# Changing a minibinder against ribonuclease VapC

Our target is the bacterial ribonuclease VapC: MIVVDSSAFIEYYRPQGNKVASQLVGEAIANDQVLVNGIIQAEIVAFAPSKREFELLTVDFSAFHWLDLTKHIFDLATELGFTMRQKGFTLPTTDLLIAATALHTQSTLYHLDKHFVVISDHTSLKQVDLR

Our starting binder is: MSEEEKDKIEMLEILTGVLILFLKRLGELIKEIIEIIEDEDDEDKKEKLKEKFEKVDRLIAIIYHQIERMEKILE

This is the structural model for those sequences.
Amino acid sequence: MIVVDSSAFIEYYRPQGNKVASQLVGEAIANDQVLVNGIIQAEIVAFAPSKREFELLTVDFSAFHWLDLTKHIFDLATELGFTMRQKGFTLPTTDLLIAATALHTQSTLYHLDKHFVVISDHTSLKQVDLR
Amino acid sequence: MSEEEKDKIEMLEILTGVLILFLKRLGELIKEIIEIIEDEDDEDKKEKLKEKFEKVDRLIAIIYHQIERMEKILE
Repeated sequence: MIVVDSSAFIEYYRPQGNKVASQLVGEAIANDQVLVNGIIQAEIVAFAPSKREFELLTVDFSAFHWLDLTKHIFDLATELGFTMRQKGFTLPTTDLLIAATALHTQSTLYHLDKHFVVISDHTSLKQVDLR
Repeated sequence: MSEEEKDKIEMLEILTGVLILFLKRLGELIKEIIEIIEDEDDEDKKEKLKEKFEKVDRLIAIIYHQIERMEKILE
């Protein structure tokens, strides 16, 4: 499975976004490989620029695979956040939860956010940096 | 041709390629539906067909959204 971070979805949905992100996210969708959680959905769909786009994004996200943010996922993100702080890195909670989703499911994470590269340097997180 | 126009053409080529992948996946789903229909021994056909048709419906919506994104590039 492929977890698509919000930073990669933004580039996919922009009319003239990042070309590599558009290609790779599009391929993941075509192959039914996209996994999302509630943070990714909220960050993308809630920021739709119009009601029309909100409705289209809502339907798109109904087609993706879904992981609930359970207590277990929050525990993993909490432990990850603490471990990374001990190594000198302070990371946003939302990034920790997205990384925990990818780690728990052994999925590859597509993103344009340096925080995930830092996490992958210290964990088994598989990631593709689309920058 | 300006660099902006070249960039738009390149993006449209990428998005057309992705659209072709969506259409190929749609064709695969249709073939899977035909295989389910033709399997005389399958007692779970109604549930299997429902799942496949839901995937077809959602993929058509994704295709539609992709086309709208491409139209925005053209203004």

Every structure and every effect on binding here is a computed prediction, presumably a reasonable guess, but never a measurement.

## 1. Binder position 65

If we mutate histidine 65 to glycine, predicted binding weakens. This histidine, on the binder's second helix, lies against the target's Tyr13, Leu56 and Leu57 and hydrogen-bonds to its Glu53 and Asp60. Glycine has no side chain to do either job, which probably explains the loss. We keep the starting design.

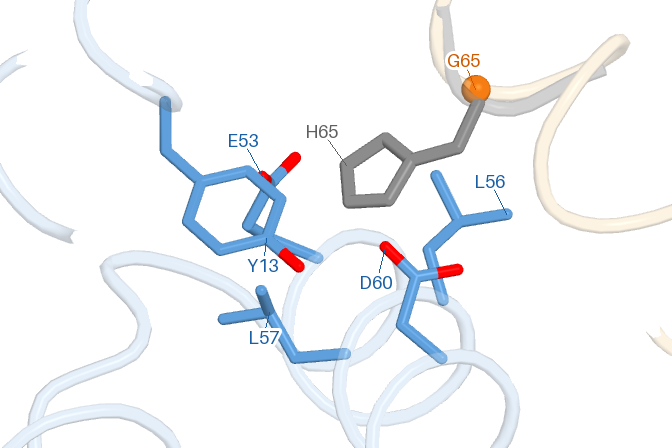
Histidine 65 to glycine, with the old side chain in gray, the new residue in orange, and the target's Tyr13, Glu53, Leu56, Leu57 and Asp60 in blue. In every panel, a dashed line is a polar contact in that particular model; some don't hold up in repeat predictions, and the text doesn't count them.

## 2. Binder positions 10 and 65

With glutamate 10 to asparagine and histidine 65 to lysine, predicted affinity comes out far behind the starting design. Glu10, on the first helix, had a salt bridge to the target's Lys19, which neutral asparagine cannot form. But this variant cannot be placed reliably on the target, so we have no new contacts to read.

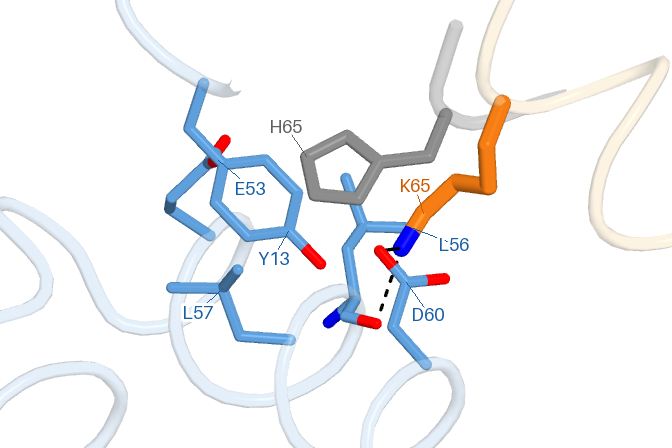
Histidine 65 to lysine, with the target's Tyr13, Glu53, Leu56, Leu57 and Asp60.

## 3. Binder positions 22, 58 and 68

Here phenylalanine 22 to tyrosine, arginine 58 to lysine and glutamate 68 to valine keep modelled binding about steady. Tyrosine retains the packing on the target's Ile29 and Ala30 and adds a hydrogen bond to its Tyr12. Lysine preserves arginine's contacts, while valine trades a salt bridge with the target's Arg52 for simple packing. Gain and loss may cancel, and we carry none of these forward.

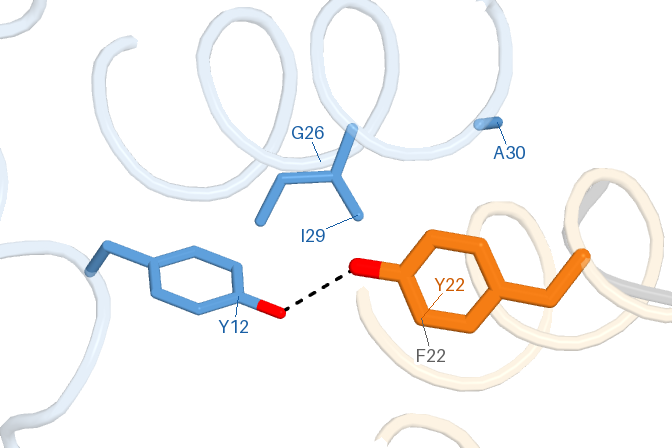
Phenylalanine 22 to tyrosine, with the target's Tyr12, Gly26, Ile29 and Ala30.

## 4. Binder positions 14, 55 and 62

If we introduce isoleucine 14 to histidine, lysine 55 to histidine and isoleucine 62 to asparagine, predicted binding weakens sharply. Ile14 rested on the target's Lys19, Ser22 and Gln23, Lys55 paired with its Asp32, and Ile62 covered its Ile29 and Asp60. Making both isoleucines polar may be costly, but without a trustworthy pose we can only speculate.

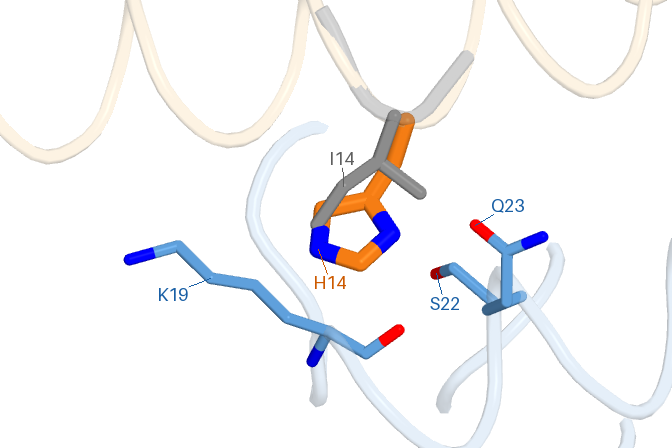
Isoleucine 14 to histidine, laid onto the earlier design's pose, with the target's Lys19, Ser22 and Gln23.

## 5. Binder positions 11, 58 and 69

With methionine 11 to histidine, arginine 58 to lysine and arginine 69 to methionine, predicted affinity comes out ahead. His11 keeps the packing along the target's Gln16, Gly17 and Lys19 and adds a hydrogen bond to its Ser22. Lys58 still holds the target's Ser62 backbone. Met69 gives up arginine's hydrogen bonds and simply lies against the target's Tyr12 and Tyr13, perhaps sparing the cost of burying a charge. We cannot divide the credit, and all three enter the best design so far.

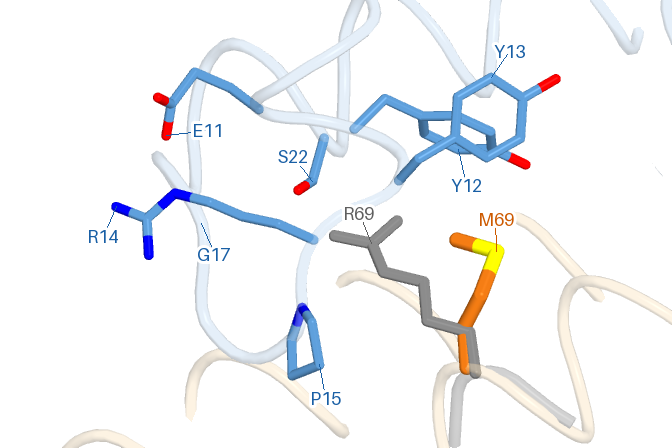
Arginine 69 to methionine, with target residues including Tyr12, Tyr13, Arg14 and Pro15.

## 6. Binder position 30

Here isoleucine 30 to valine leaves computed binding about unchanged. Neither side chain has a lasting contact with the target, so trimming a methyl group plausibly matters little. Ile30 stays.

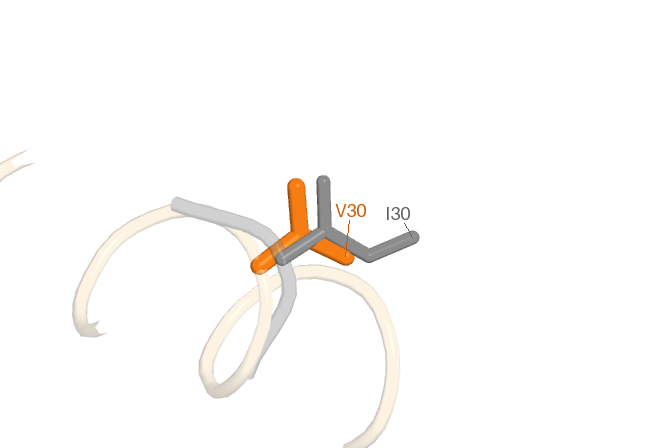
Isoleucine 30 to valine, with no target residue near enough to draw.

## 7. Binder position 25

If we mutate arginine 25 to lysine, binding is expected to stay about the same. Arginine only grazes the target's Ala30, whereas lysine settles against its Ala30 and Asn31. Extra contact there apparently adds little, and we keep arginine.

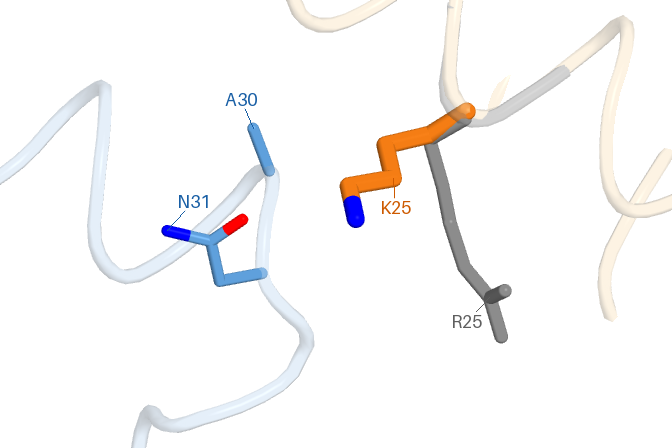
Arginine 25 to lysine, with the target's Ala30 and Asn31.

## 8. Binder positions 10 and 65

With glutamate 10 to aspartate and histidine 65 to methionine, predicted affinity falls far behind the best design so far. Aspartate keeps the salt bridge to the target's Lys19. Methionine keeps most of histidine's packing but loses the hydrogen bonds to the target's Glu53 and Asp60. That makes position 65 the likelier cause, though the shorter acid could contribute.

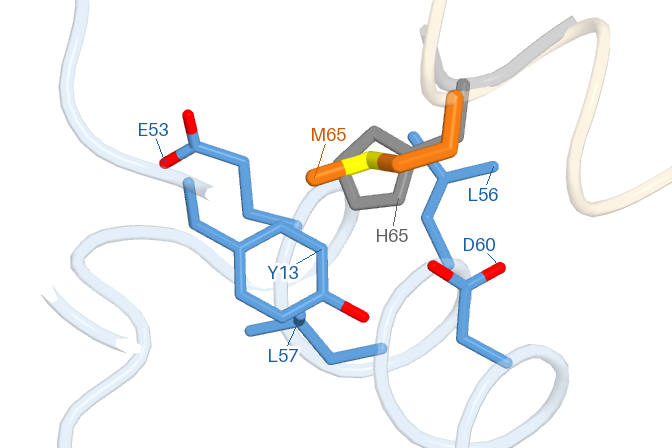
Histidine 65 to methionine, with the target's Tyr13, Glu53, Leu56, Leu57 and Asp60.

## 9. Binder positions 58 and 62

Here lysine 58 to glutamate and isoleucine 62 to alanine lower predicted binding greatly. Glutamate cannot donate lysine's hydrogen bond to the target's Ser62 backbone, and it brings negative charge toward an acidic region. Alanine no longer reaches the target's Ile29 and only brushes its Asp60. Either could hurt.

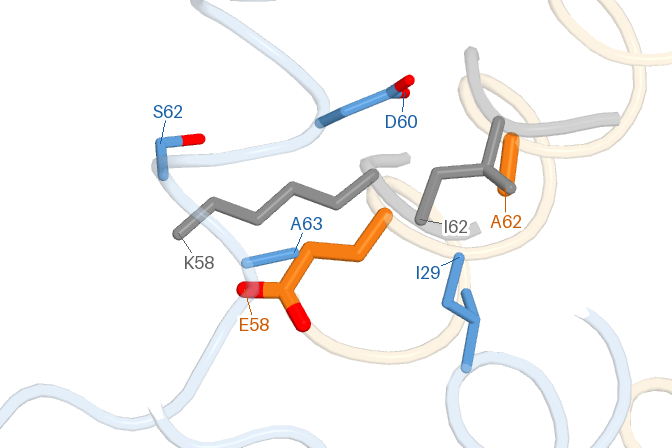
Lysine 58 to glutamate and isoleucine 62 to alanine, with the target's Ile29, Asp60, Ser62 and Ala63.

## 10. Binder positions 11, 62 and 69

If we introduce histidine 11 to methionine, isoleucine 62 to leucine and methionine 69 to lysine, modelled binding weakens. Met11 loses the hydrogen bond to the target's Ser22, while Leu62 keeps isoleucine's contacts and also reaches the target's Phe64. Lys69 forms hydrogen bonds to the target's backbone and Ser22 but stops packing on its Tyr12 and Tyr13. This partly undoes step 5, and again we cannot single out one mutation.

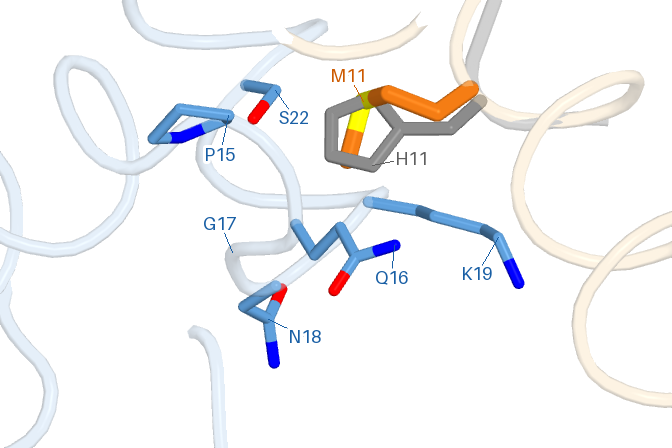
Histidine 11 to methionine, with target residues including Gln16, Gly17, Lys19 and Ser22.

## 11. Binder positions 14, 21 and 66

With isoleucine 14 to arginine, leucine 21 to methionine and glutamine 66 to tryptophan, expected affinity comes out far behind. Arg14 loses the target's Gln23 and puts a positive charge beside its Lys19. Met21 extends from the target's Glu27 to Gly26, and Trp66 replaces a hydrogen bond to the target's Tyr12 with packing. The binder's His11 also loses contacts, so the first helix may sit less well.

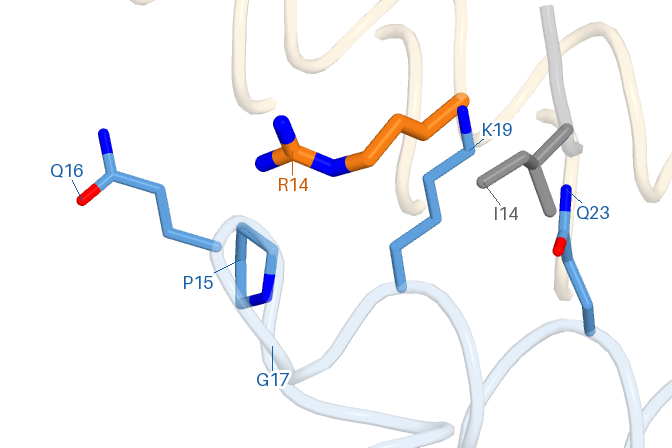
Isoleucine 14 to arginine, with target residues including Lys19 and Gln23.

## 12. Binder position 14

Here isoleucine 14 to tryptophan lowers predicted binding steeply. Tryptophan still touches the target's Lys19 and Gln23, but the binder's Asp7 and Ile73 both lose hold of the target's Gln16. The large ring may nudge the binder out of place, although the contacts hardly explain so big a drop.

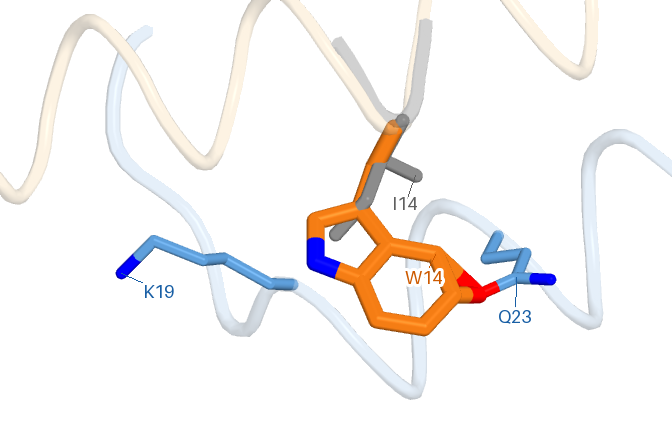
Isoleucine 14 to tryptophan, with the target's Lys19 and Gln23.

## 13. Binder positions 9 and 18

If we introduce isoleucine 9 to leucine and valine 18 to asparagine, predicted binding improves. Position 9 has no stable target contact either way. Asn18 keeps valine's packing on the target's Gly26, and its amide adds a hydrogen bond to the target's Ser22 backbone. That bond is the natural explanation, though untested alone. Both mutations join the best design so far.

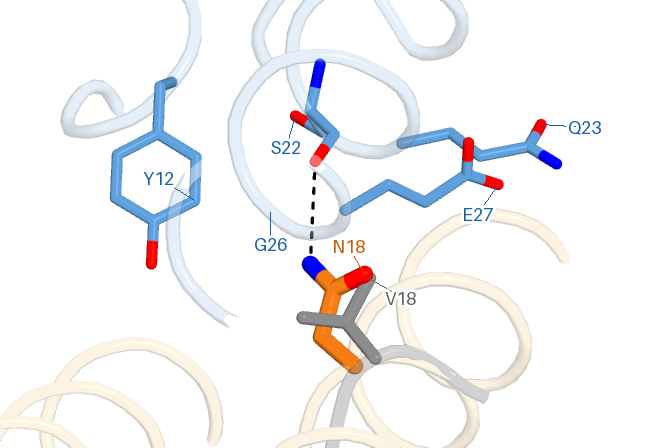
Valine 18 to asparagine, with target residues including Ser22 and Gly26.

## 14. Binder positions 18, 58 and 64

With asparagine 18 to serine, lysine 58 to asparagine and tyrosine 64 to aspartate, computed affinity trails the best design so far by a wide margin. Ser18 and Asn58 lose the backbone hydrogen bonds to the target's Ser22 and Ser62, respectively. Tyr64 had bonded to the target's Arg52 and lain on its Leu56, and aspartate does neither. All three replacements are shorter, and probably lack the reach.

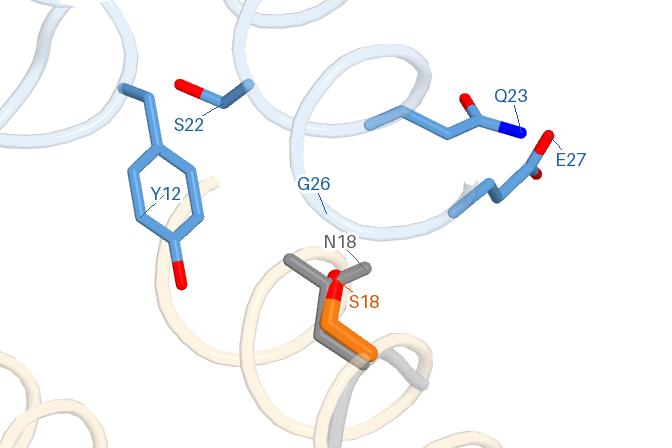
Asparagine 18 to serine, with target residues including Ser22 and Gly26.

## 15. Binder positions 14, 21 and 69

Here isoleucine 14 to valine, leucine 21 to alanine and methionine 69 to lysine lower predicted binding. Val14 keeps isoleucine's partners, but Ala21 loses the target's Glu27. Lys69 again bonds to the target's backbone and gives up packing on its Tyr12 ring. As in step 10, a charge here accompanies a loss, but other mutations come with it.

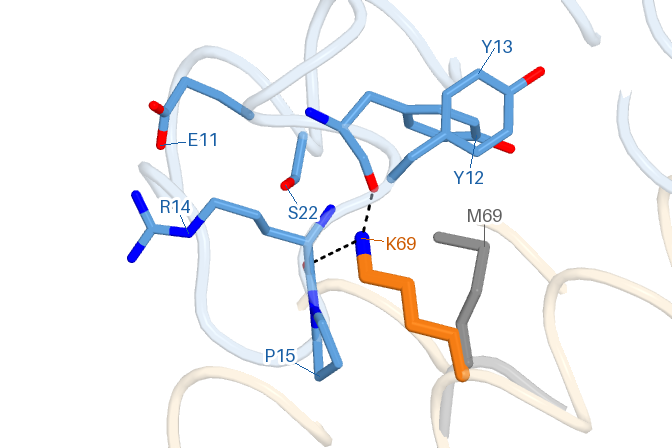
Methionine 69 to lysine, with target residues including Tyr12, Tyr13, Arg14 and Pro15.

## 16. Binder positions 7 and 15

If we introduce aspartate 7 to tyrosine and leucine 15 to tyrosine, binding is predicted to weaken. Both tyrosines hydrogen-bond to the backbone of the target's Gln16 loop, which Leu15 never reached. But Asp7's salt bridge to the target's Lys19 disappears, and the binder's Met69 and Ile73 each lose some packing. The new bonds apparently do not compensate.

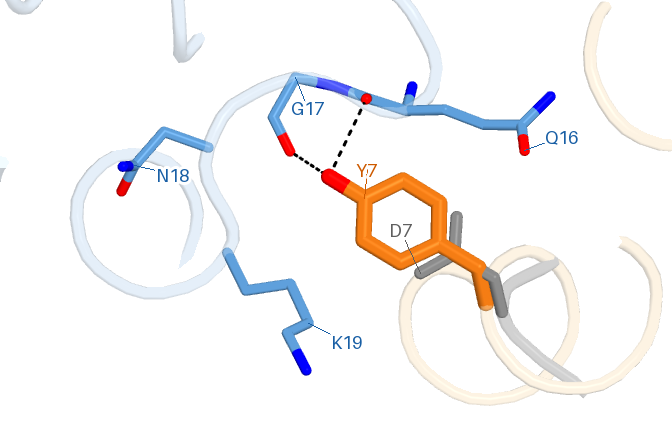
Aspartate 7 to tyrosine, with the target's Gln16, Gly17, Asn18 and Lys19.

## 17. Binder position 49

With leucine 49 to alanine, predicted affinity comes out ahead of the best design so far. Neither residue at this second-helix position makes lasting contact with the target, so the interface offers no explanation. The effect may be indirect, and we keep the alanine.

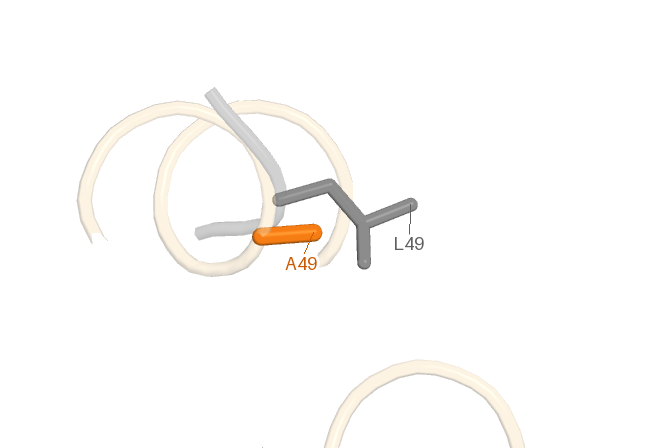
Leucine 49 to alanine, with no target residue near enough to draw.

## What the target wants

Our best design overall carries Leu9, His11, Asn18, Ala49, Lys58 and Met69, and is predicted to bind far better than the start: MSEEEKDKLEHLEILTGNLILFLKRLGELIKEIIEIIEDEDDEDKKEKAKEKFEKVDKLIAIIYHQIEMMEKILE

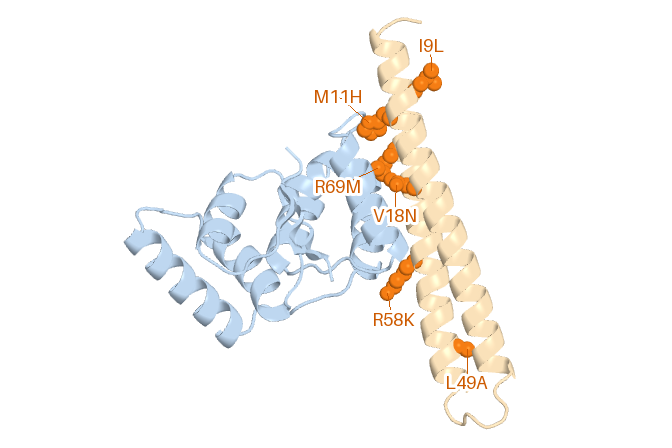
The final complex, with the target in pale blue, the binder in pale orange and the changed side chains as orange spheres.

On the binder's first helix, the predictions favor acids at 7 and 10 facing the target's Lys19, histidine at 11 along its Gln16 loop, a compact hydrophobic isoleucine at 14, and asparagine at 18 reaching its Ser22 backbone. Leu21 and Phe22 supply packing further along.

On the second helix, they favor histidine at 65, which both packs and hydrogen-bonds to the target's Glu53 and Asp60. Around it go a long basic side chain at 58 for the target's Ser62 backbone, isoleucine at 62 over its Ile29, tyrosine at 64 by its Arg52, and methionine at 69 against its Tyr12 and Tyr13.

The predictions argue against bulk at 14 and against removing His65. More tentatively, since these mutations came in groups, they discourage a charge at 69 and shorter side chains at 18, 58, 62 and 64. And an extra contact, on its own, does not promise better predicted binding.